Editing an antibody Fv against a TfoX N-terminal domain-containing protein

The target was a TfoX N-terminal domain-containing protein, with this sequence: MHSDPGLVARVRDHIGRTRGVSEKVMFGGVAFFLDGNIVAGVWHEDLIARLGPAAADALDEPHVRPFDITGRPMTNWVMVDPDGIDTQRQLADWLGRALAFVGTLPAKPLKPRRS

The starting Fv, numbered sequentially along each chain, was this: VH: QVKLVESGGGVVQPGRSLRLSCEASGFTFSDYRMHWVRQAPGKGLEWVAVIELNDDQKYYADSVKGRFTISRDNSKNTVFMQMDSLRAEDTAVYYCHRRHTEGGVIVSYWGQGTLVTVSS VL: DIQMTQSPSTLSASVGDRVTITCRASQFISNYLAWYQQKPGKAPKLLIYKASNLQSGVPSRFSGSGSETHFTLTISSLQPDDVATYYCQESYGFLYTFGQGTKVEIK

Structure prediction before any mutation:
Amino acid sequence: MHSDPGLVARVRDHIGRTRGVSEKVMFGGVAFFLDGNIVAGVWHEDLIARLGPAAADALDEPHVRPFDITGRPMTNWVMVDPDGIDTQRQLADWLGRALAFVGTLPAKPLKPRRS
Amino acid sequence: QVKLVESGGGVVQPGRSLRLSCEASGFTFSDYRMHWVRQAPGKGLEWVAVIELNDDQKYYADSVKGRFTISRDNSKNTVFMQMDSLRAEDTAVYYCHRRHTEGGVIVSYWGQGTLVTVSS
Amino acid sequence: DIQMTQSPSTLSASVGDRVTITCRASQFISNYLAWYQQKPGKAPKLLIYKASNLQSGVPSRFSGSGSETHFTLTISSLQPDDVATYYCQESYGFLYTFGQGTKVEIK
């Protein structure tokens, strides 16, 4: 597991009760989805946020760097280091920006429930 | 008042090395990524490299990959560029550059530049 | 990689003329385009950020427009102080690519 459990719990507490949000372990980290679209994740102690084109703005803010755990940075995504998510207000702000962007995306079809 | 001061430029022969420095003041240096941009005489601006908040995350223009290494020392508020295997086409004024946002407004800071001349 | 193409390379106009410089991106860059002014022997000066936002202290005769891949810088009434080379730069990708520049001269 490449995700800090404390940060995962904080993200879950902020967005886990939002309608359509789910979480999944992916690539050794934890990813959160809104209506089937990845919105945020936790990699070690860092927050991954899907901001869309506004990621270019975010990269000019302190504590922000490109999302690049594969050796290649990804457009429309950022990582925020611990100093940028230290308070609940900081974390809520990043998650709010990510939800605002991903909420504009078409929902992906949900798989039928088995039970 | 943000200030960026480059140094370390000079005249060198092809194949030799130089190390550029850029000393920063007026902001919390360790919170921000830093860039190098160059301009050959009579030519346009060319982005060269960026170093992110941690030393392991850095990106380069294809023209300098494998020859140039960007680094930083946050205790000295300084960004460096080690330039190895220098070529005539590396002749340029090298600028240290920072961009950031303050309340949604982008601000851009440049040093005065340091001249590197690579000639026989 | 994103490539930035400016046109024209050189522009000659009279004082008072409306001047337009264009910049095209090879890929979508949203509105993350900046315009810089550079005079000989000086570092570049940011004029416009995010395609259309005028930097503090820049005369109101400068304006920017465009989005996605096509952008313009306009000087509504060219002044002698505007003689310079102008560069666009994308900040959507990771290489912060500059256009090749447009030199503006007075006839």

Every structure and binding outcome here is a computer prediction, and none was measured.

Round 1. We began with heavy Asp31→Asn and heavy Glu52→Asp. Asp31, in CDR-H1, only grazed target Pro62 and His63, while Glu52, in CDR-H2, lay against target Arg65 and Pro66. The variant was predicted to associate far less readily than the baseline, our starting design, and was dropped. It had no reliable pose to inspect. A shorter acid may have fallen short of Arg65, although the lost charge at 31 could also have mattered.

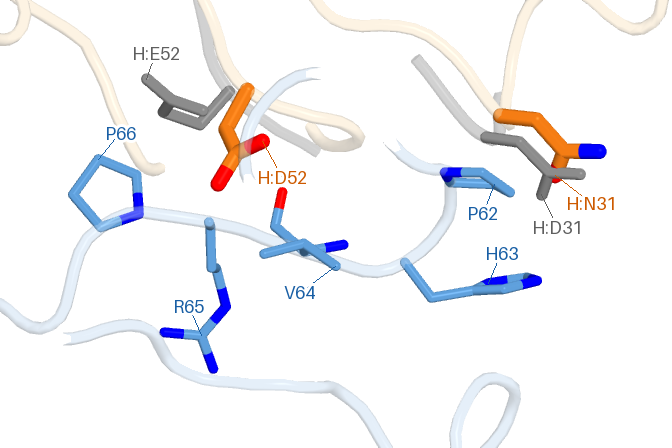
Heavy Glu52→Asp and Asp31→Asn laid onto the baseline pose near target Pro62 to Pro66, with old side chains gray, new ones orange and target residues blue. Here and below, any dashes link polar atoms that lie close in one sampled model; some don't hold up in repeat predictions, and the text doesn't count them.

Round 2. Next came heavy Arg99→Tyr and light Tyr32→His. Arg99, in CDR-H3, formed a salt bridge with target Asp60. Light Tyr32, in CDR-L1, covered target Pro53, Ala56 and Asp57 and hydrogen-bonded to the Pro53 backbone. With these edits, predicted contact weakened sharply, and the baseline stayed. No convincing complex emerged. Tyrosine cannot replace a positive charge, and histidine offers a smaller ring, so either edit could have loosened the hold on this helical stretch.

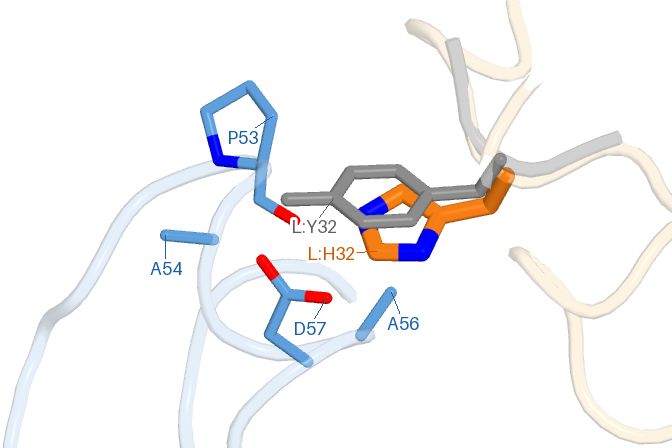
Light Tyr32→His laid onto the baseline pose beside target Pro53, Ala54, Ala56 and Asp57.

Round 3. Heavy Tyr32→Val was paired with heavy Arg99→Lys. The tyrosine rested on target Pro62, and the arginine paired with target Asp60. The edits were expected to lower affinity greatly and were discarded. The binding geometry was uncertain. Lysine keeps the charge but lacks arginine's flat, branched hydrogen-bonding tip, and valine may have been too short to cover the proline.

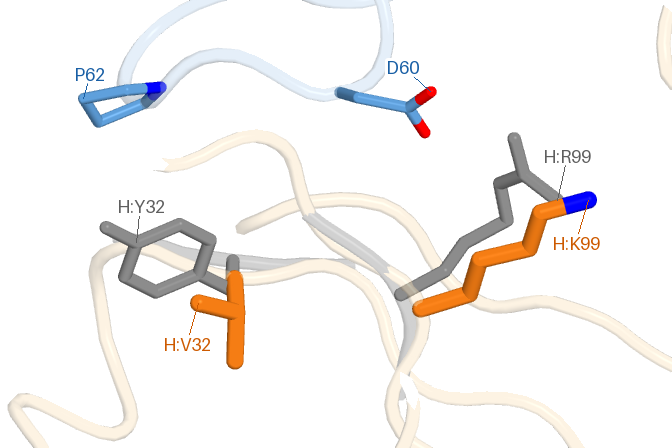
Heavy Arg99→Lys and Tyr32→Val laid onto the baseline pose near target Asp60 and Pro62.

Round 4. The edits were heavy Arg33→Asn and heavy Thr101→Ile. Arg33 brushed target Leu59 and Pro66. Thr101, in CDR-H3, touched target Asp60 and Glu61 and made a backbone-to-backbone hydrogen bond with Asp60. This variant was predicted to associate much less readily, so we kept the baseline. Without a trustworthy pose, we could only guess that isoleucine crowded the loop, or that Arg33 supplied useful charge near an acidic surface.

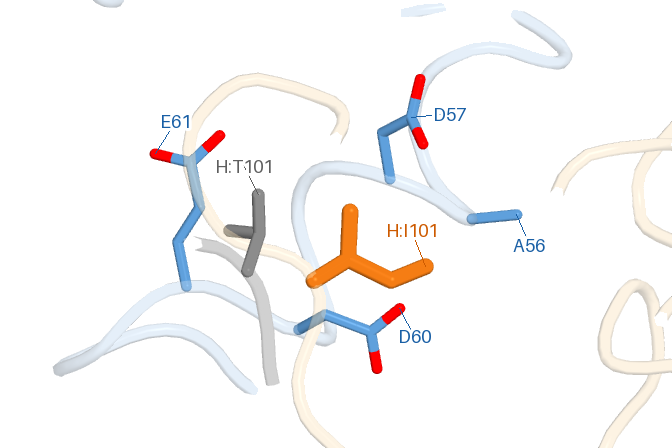
Heavy Thr101→Ile laid onto the baseline pose beside target Ala56, Asp57, Asp60 and Glu61.

Round 5. Heavy Asp31→Tyr came with heavy Arg33→Pro. Both old residues made only glancing contact, Asp31 with target Pro62 and His63, and Arg33 with target Leu59 and Pro66. Once these were applied, modelled binding fell steeply, and neither was retained. The complex had no dependable arrangement. Such faint contacts did not explain the loss, though proline restricts the backbone and might have distorted CDR-H1.

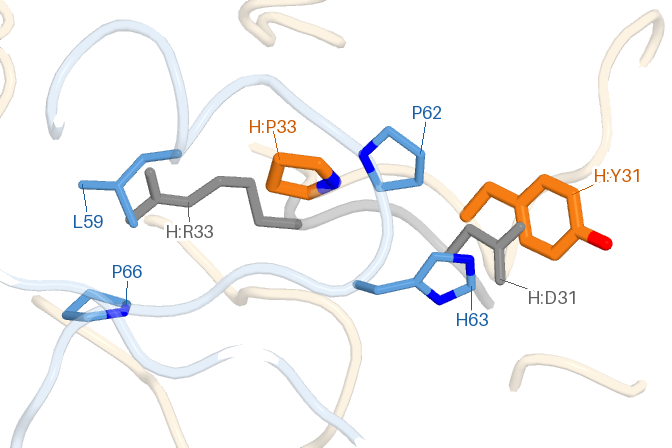
Heavy Asp31→Tyr and Arg33→Pro laid onto the baseline pose near target Leu59, Pro62, His63 and Pro66.

Round 6. We then had heavy Arg33→Ser and light Lys50→Arg. Arg33 skimmed target Leu59 and Pro66, and Lys50, in CDR-L2, made a salt bridge with target Asp57. The pair was expected to reduce affinity severely, and the baseline held. Again the pose was unresolved. Every replacement of Arg33 had now accompanied a large loss, hinting at a role in charge or loop support, but a bulkier arginine might also have fitted poorly at light 50.

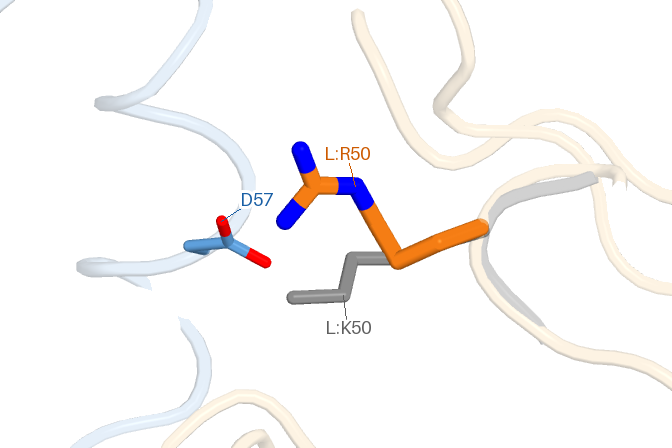
Light Lys50→Arg laid onto the baseline pose beside target Asp57.

Round 7. This round combined heavy Tyr32→Arg and light Phe94→Leu. The tyrosine sat on target Pro62, while Phe94, in CDR-L3, spread across target Pro66, Pro73, Met74 and Thr75. The variant was predicted to associate far more readily and became the baseline. Arg32 still touched Pro62, added target Glu61 and hydrogen-bonded to the backbone of target Asp60, while heavy Thr101 let go of Glu61. Leu94 kept only Pro73. A long, positive side chain plausibly suited that acidic patch, but the pair left the credit undivided.

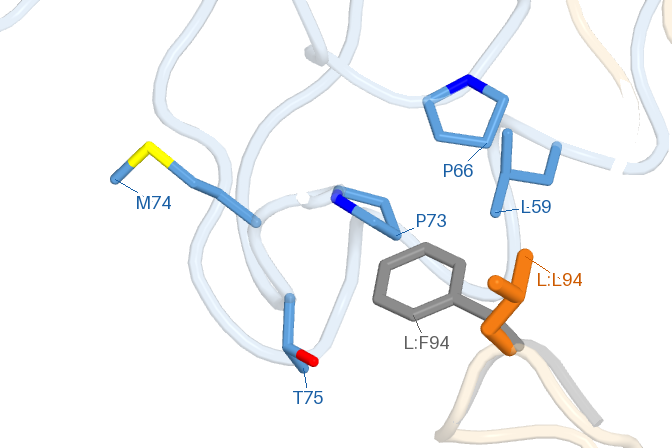
Light Phe94→Leu with target Leu59, Pro66, Pro73, Met74 and Thr75.

Round 8. Heavy Arg32→Tyr was joined by heavy Thr101→Val. Arg32 spanned target Asp60 to Pro62, and Thr101 held Asp60 through packing and a backbone bond. With both in place, computed binding weakened, and the round 7 baseline remained. Tyr32 touched only Pro62. Val101 preserved the backbone bond and reached target Asp57, and light Tyr96 gained a hydrogen bond to Asp60, but heavy Glu52 slipped off target Arg65. Giving up the arginine's charge and hydrogen bond may have outweighed the additions.

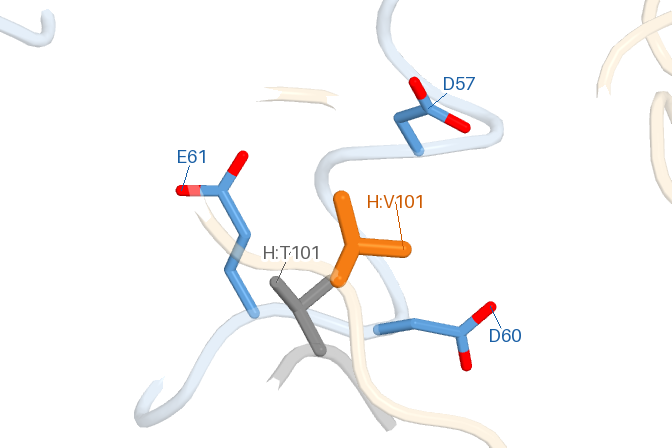
Heavy Thr101→Val with target Asp57, Asp60 and Glu61.

Round 9. Here the edits were heavy Arg32→Tyr and heavy Glu52→Gly. Arg32 lay along target Asp60, Glu61 and Pro62, and Glu52 along target Arg65 and Pro66. They were expected to lower affinity drastically and were set aside. Tyr32 again met only Pro62, Gly52 made no lasting contact, and heavy Gln57 lost its hydrogen bond to Arg65. The drop exceeded that of round 8, consistent with an added cost for uncovering this target strand.

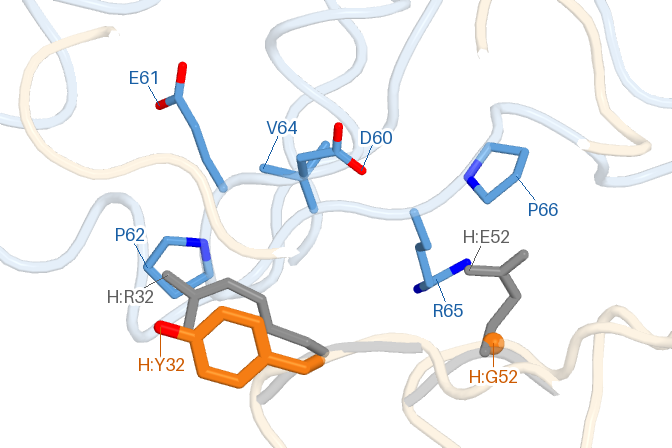
Heavy Arg32→Tyr and Glu52→Gly with target Asp60, Glu61, Pro62, Val64, Arg65 and Pro66.

Round 10. Heavy Thr101→Val was tried with light Tyr92→Ala. Thr101 sat against target Asp60, bonded backbone to backbone. Tyr92, in CDR-L3, touched target Pro53 and Thr75 and hydrogen-bonded to target Asn76. The variant was predicted to associate more readily, and both edits entered the baseline. Val101 kept the backbone bond and contacted target Asp57, Asp60 and Glu61, while Ala92 only grazed target Ala56 and Thr75. Heavy Arg99 gained a salt bridge to Asp57, and heavy Arg32 closed onto Asp60. Valine's threonine-like shape, the removal of a bulky ring, or both may have let the heavy loops settle closer.

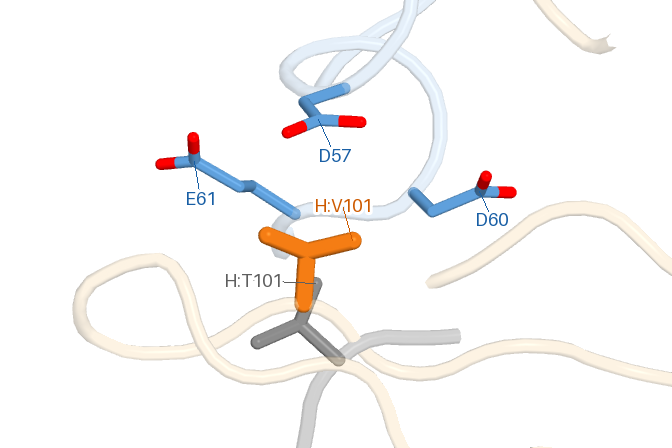
Heavy Thr101→Val with target Asp57, Asp60 and Glu61.

Round 11. Next were heavy His100→Lys and light Leu94→Phe. His100 hardly reached target Asp60, and Leu94 now rested on target Pro66 and Pro73. With these applied, predicted binding stayed about the same, and the baseline was unchanged. Lys100 was just as peripheral, and Phe94 covered the same prolines. Either hydrophobic residue seemed adequate at light 94, which hinted that the gain in round 7 owed more to heavy Arg32.

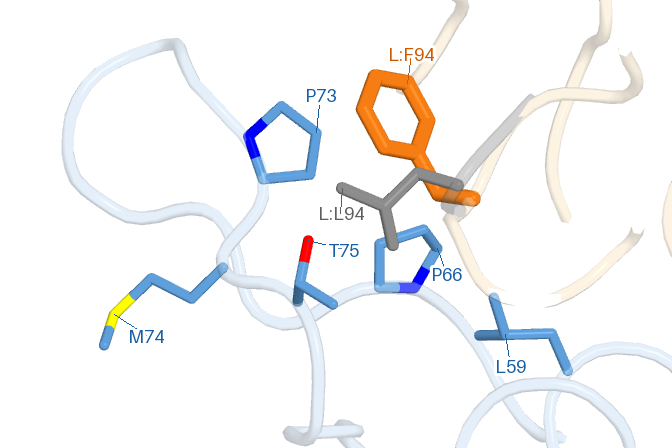
Light Leu94→Phe with target Leu59, Pro66, Pro73, Met74 and Thr75.

Round 12. Heavy Asp31→Ser came with light Gly93→Asn. In this baseline, Asp31 leaned on target Pro62 and shared a backbone hydrogen bond with target His63, while Gly93 had no persistent contact. The edits were expected to cut affinity sharply and were not kept. Ser31 retained the backbone bond but left Pro62, and Asn93 just brushed target Thr75. Heavy Arg99 lost its bridge to target Asp57, and heavy Arg32 its packing on target Asp60. Either edit may have shifted the loops, perhaps because CDR-L3 needed glycine's flexibility.

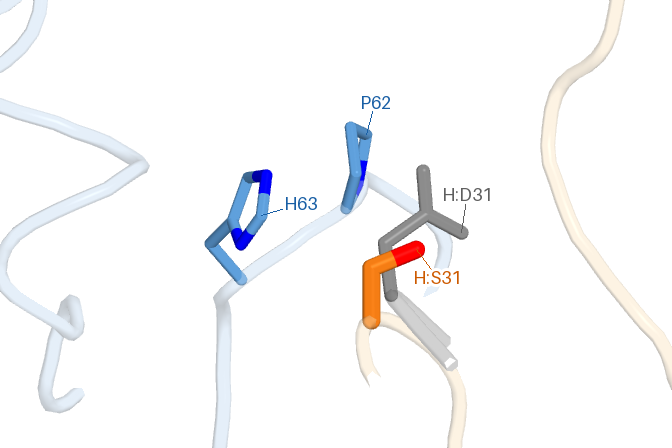
Heavy Asp31→Ser with target Pro62 and His63.

Round 13. The pair was heavy Tyr59→Trp and light Phe28→Ser. Tyr59, in CDR-H2, hydrogen-bonded to target Asp68 and lay on target Pro73, whereas Phe28 no longer had a stable contact. The variant was predicted to associate far less readily, leaving the baseline in place. Trp59 kept both interactions and added target Pro66 and Arg72, and Ser28 stayed clear. However, heavy Asp31 lost its hold on target Pro62 and His63, and heavy Lys65 approached the like-charged Arg72. The larger ring may have tilted the binder, though Phe28 might also have supported its own loop.

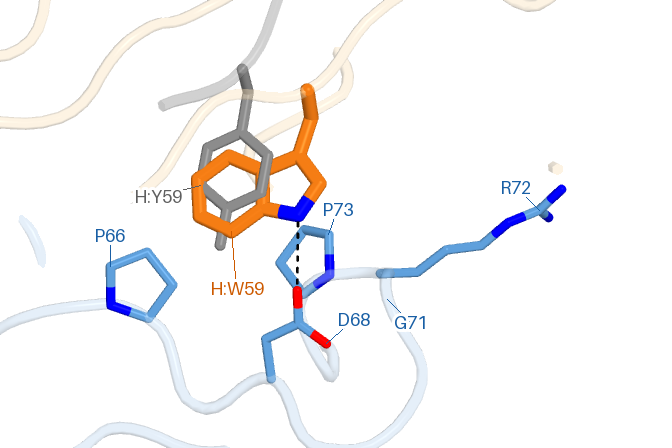
Heavy Tyr59→Trp with target Pro66, Asp68, Gly71, Arg72 and Pro73.

Round 14. We then had heavy His100→Phe and light Tyr32→Glu. His100 only skirted target Asp60. Light Tyr32 covered target Pro53, Ala54, Ala56 and Asp57 and hydrogen-bonded to the Ala54 backbone. After these edits, modelled contact weakened, and the baseline stood. Phe100 remained marginal, while Glu32 gave up the ring's contacts and put a negative charge beside Asp57. Lost packing and repulsion were the likely causes.

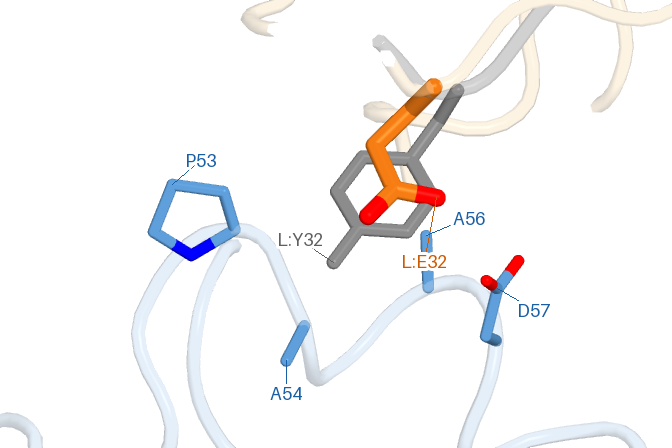
Light Tyr32→Glu with target Pro53, Ala54, Ala56 and Asp57.

Round 15. Heavy Arg32→Ile was combined with heavy Gln57→Val. Arg32 engaged target Asp60 to Pro62, and Gln57, in CDR-H2, hydrogen-bonded to target Arg65 and the backbone of target Pro66. The edits were expected to lower affinity greatly and were rejected. No credible pose was found. Neither short, nonpolar side chain could make those hydrogen bonds, which probably contributed.

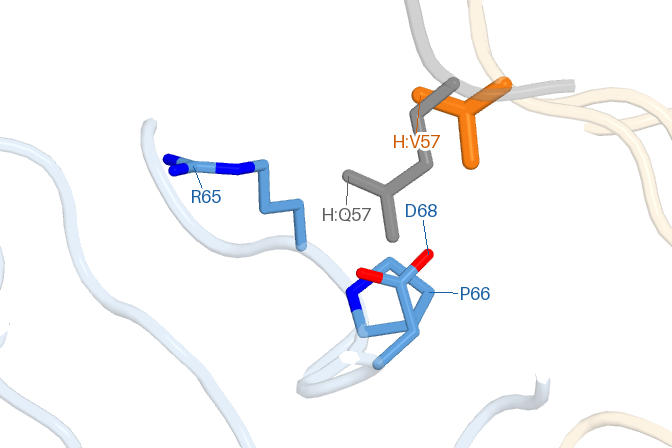
Heavy Gln57→Val laid onto the baseline pose beside target Arg65, Pro66 and Asp68.

The best design was therefore that of round 10, carrying heavy Tyr32→Arg and Thr101→Val with light Tyr92→Ala and Phe94→Leu. It had a confidently modelled interface and was predicted to bind far better than the start.

Its sequence was: VH: QVKLVESGGGVVQPGRSLRLSCEASGFTFSDRRMHWVRQAPGKGLEWVAVIELNDDQKYYADSVKGRFTISRDNSKNTVFMQMDSLRAEDTAVYYCHRRHVEGGVIVSYWGQGTLVTVSS VL: DIQMTQSPSTLSASVGDRVTITCRASQFISNYLAWYQQKPGKAPKLLIYKASNLQSGVPSRFSGSGSETHFTLTISSLQPDDVATYYCQESAGLLYTFGQGTKVEIK

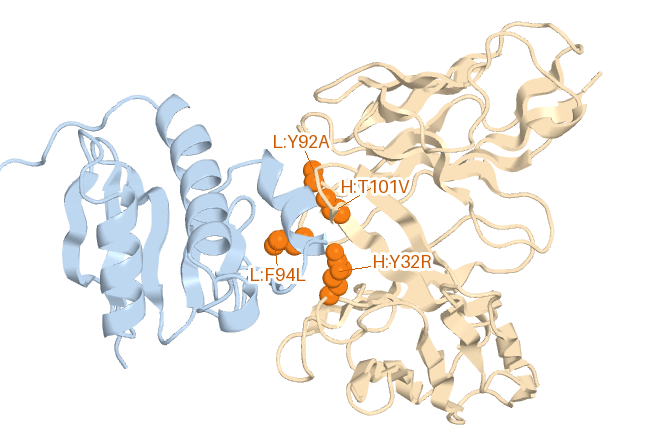
The whole final complex, with the target pale blue, the binder pale orange and side chains that differ from the start as orange spheres.

So what did this target want? With every edit made in a pair, the lessons remained inferences. The predictions favored positive side chains around target Asp57, Asp60 and Glu61, namely arginines at heavy 32 and 99 and lysine at light 50, with Arg33 retained in the heavy chain. Compact valine suited heavy 101, whose backbone bonded to Asp60. Along target Pro62 to Asp68, they favored the polar heavy residues Asp31, Glu52, Gln57 and Tyr59. The target's prolines were best met by tyrosine at light 32 and leucine or phenylalanine at light 94, while light 92 could be small.

The predictions argued against an acid beside target Asp57, against shortening the side chains that reached target Asp60 or Arg65, and against added bulk at heavy 59 or light 93. They also counselled care with lightly touching residues, since every variant that replaced heavy Asp31 or Arg33 was predicted to bind far worse.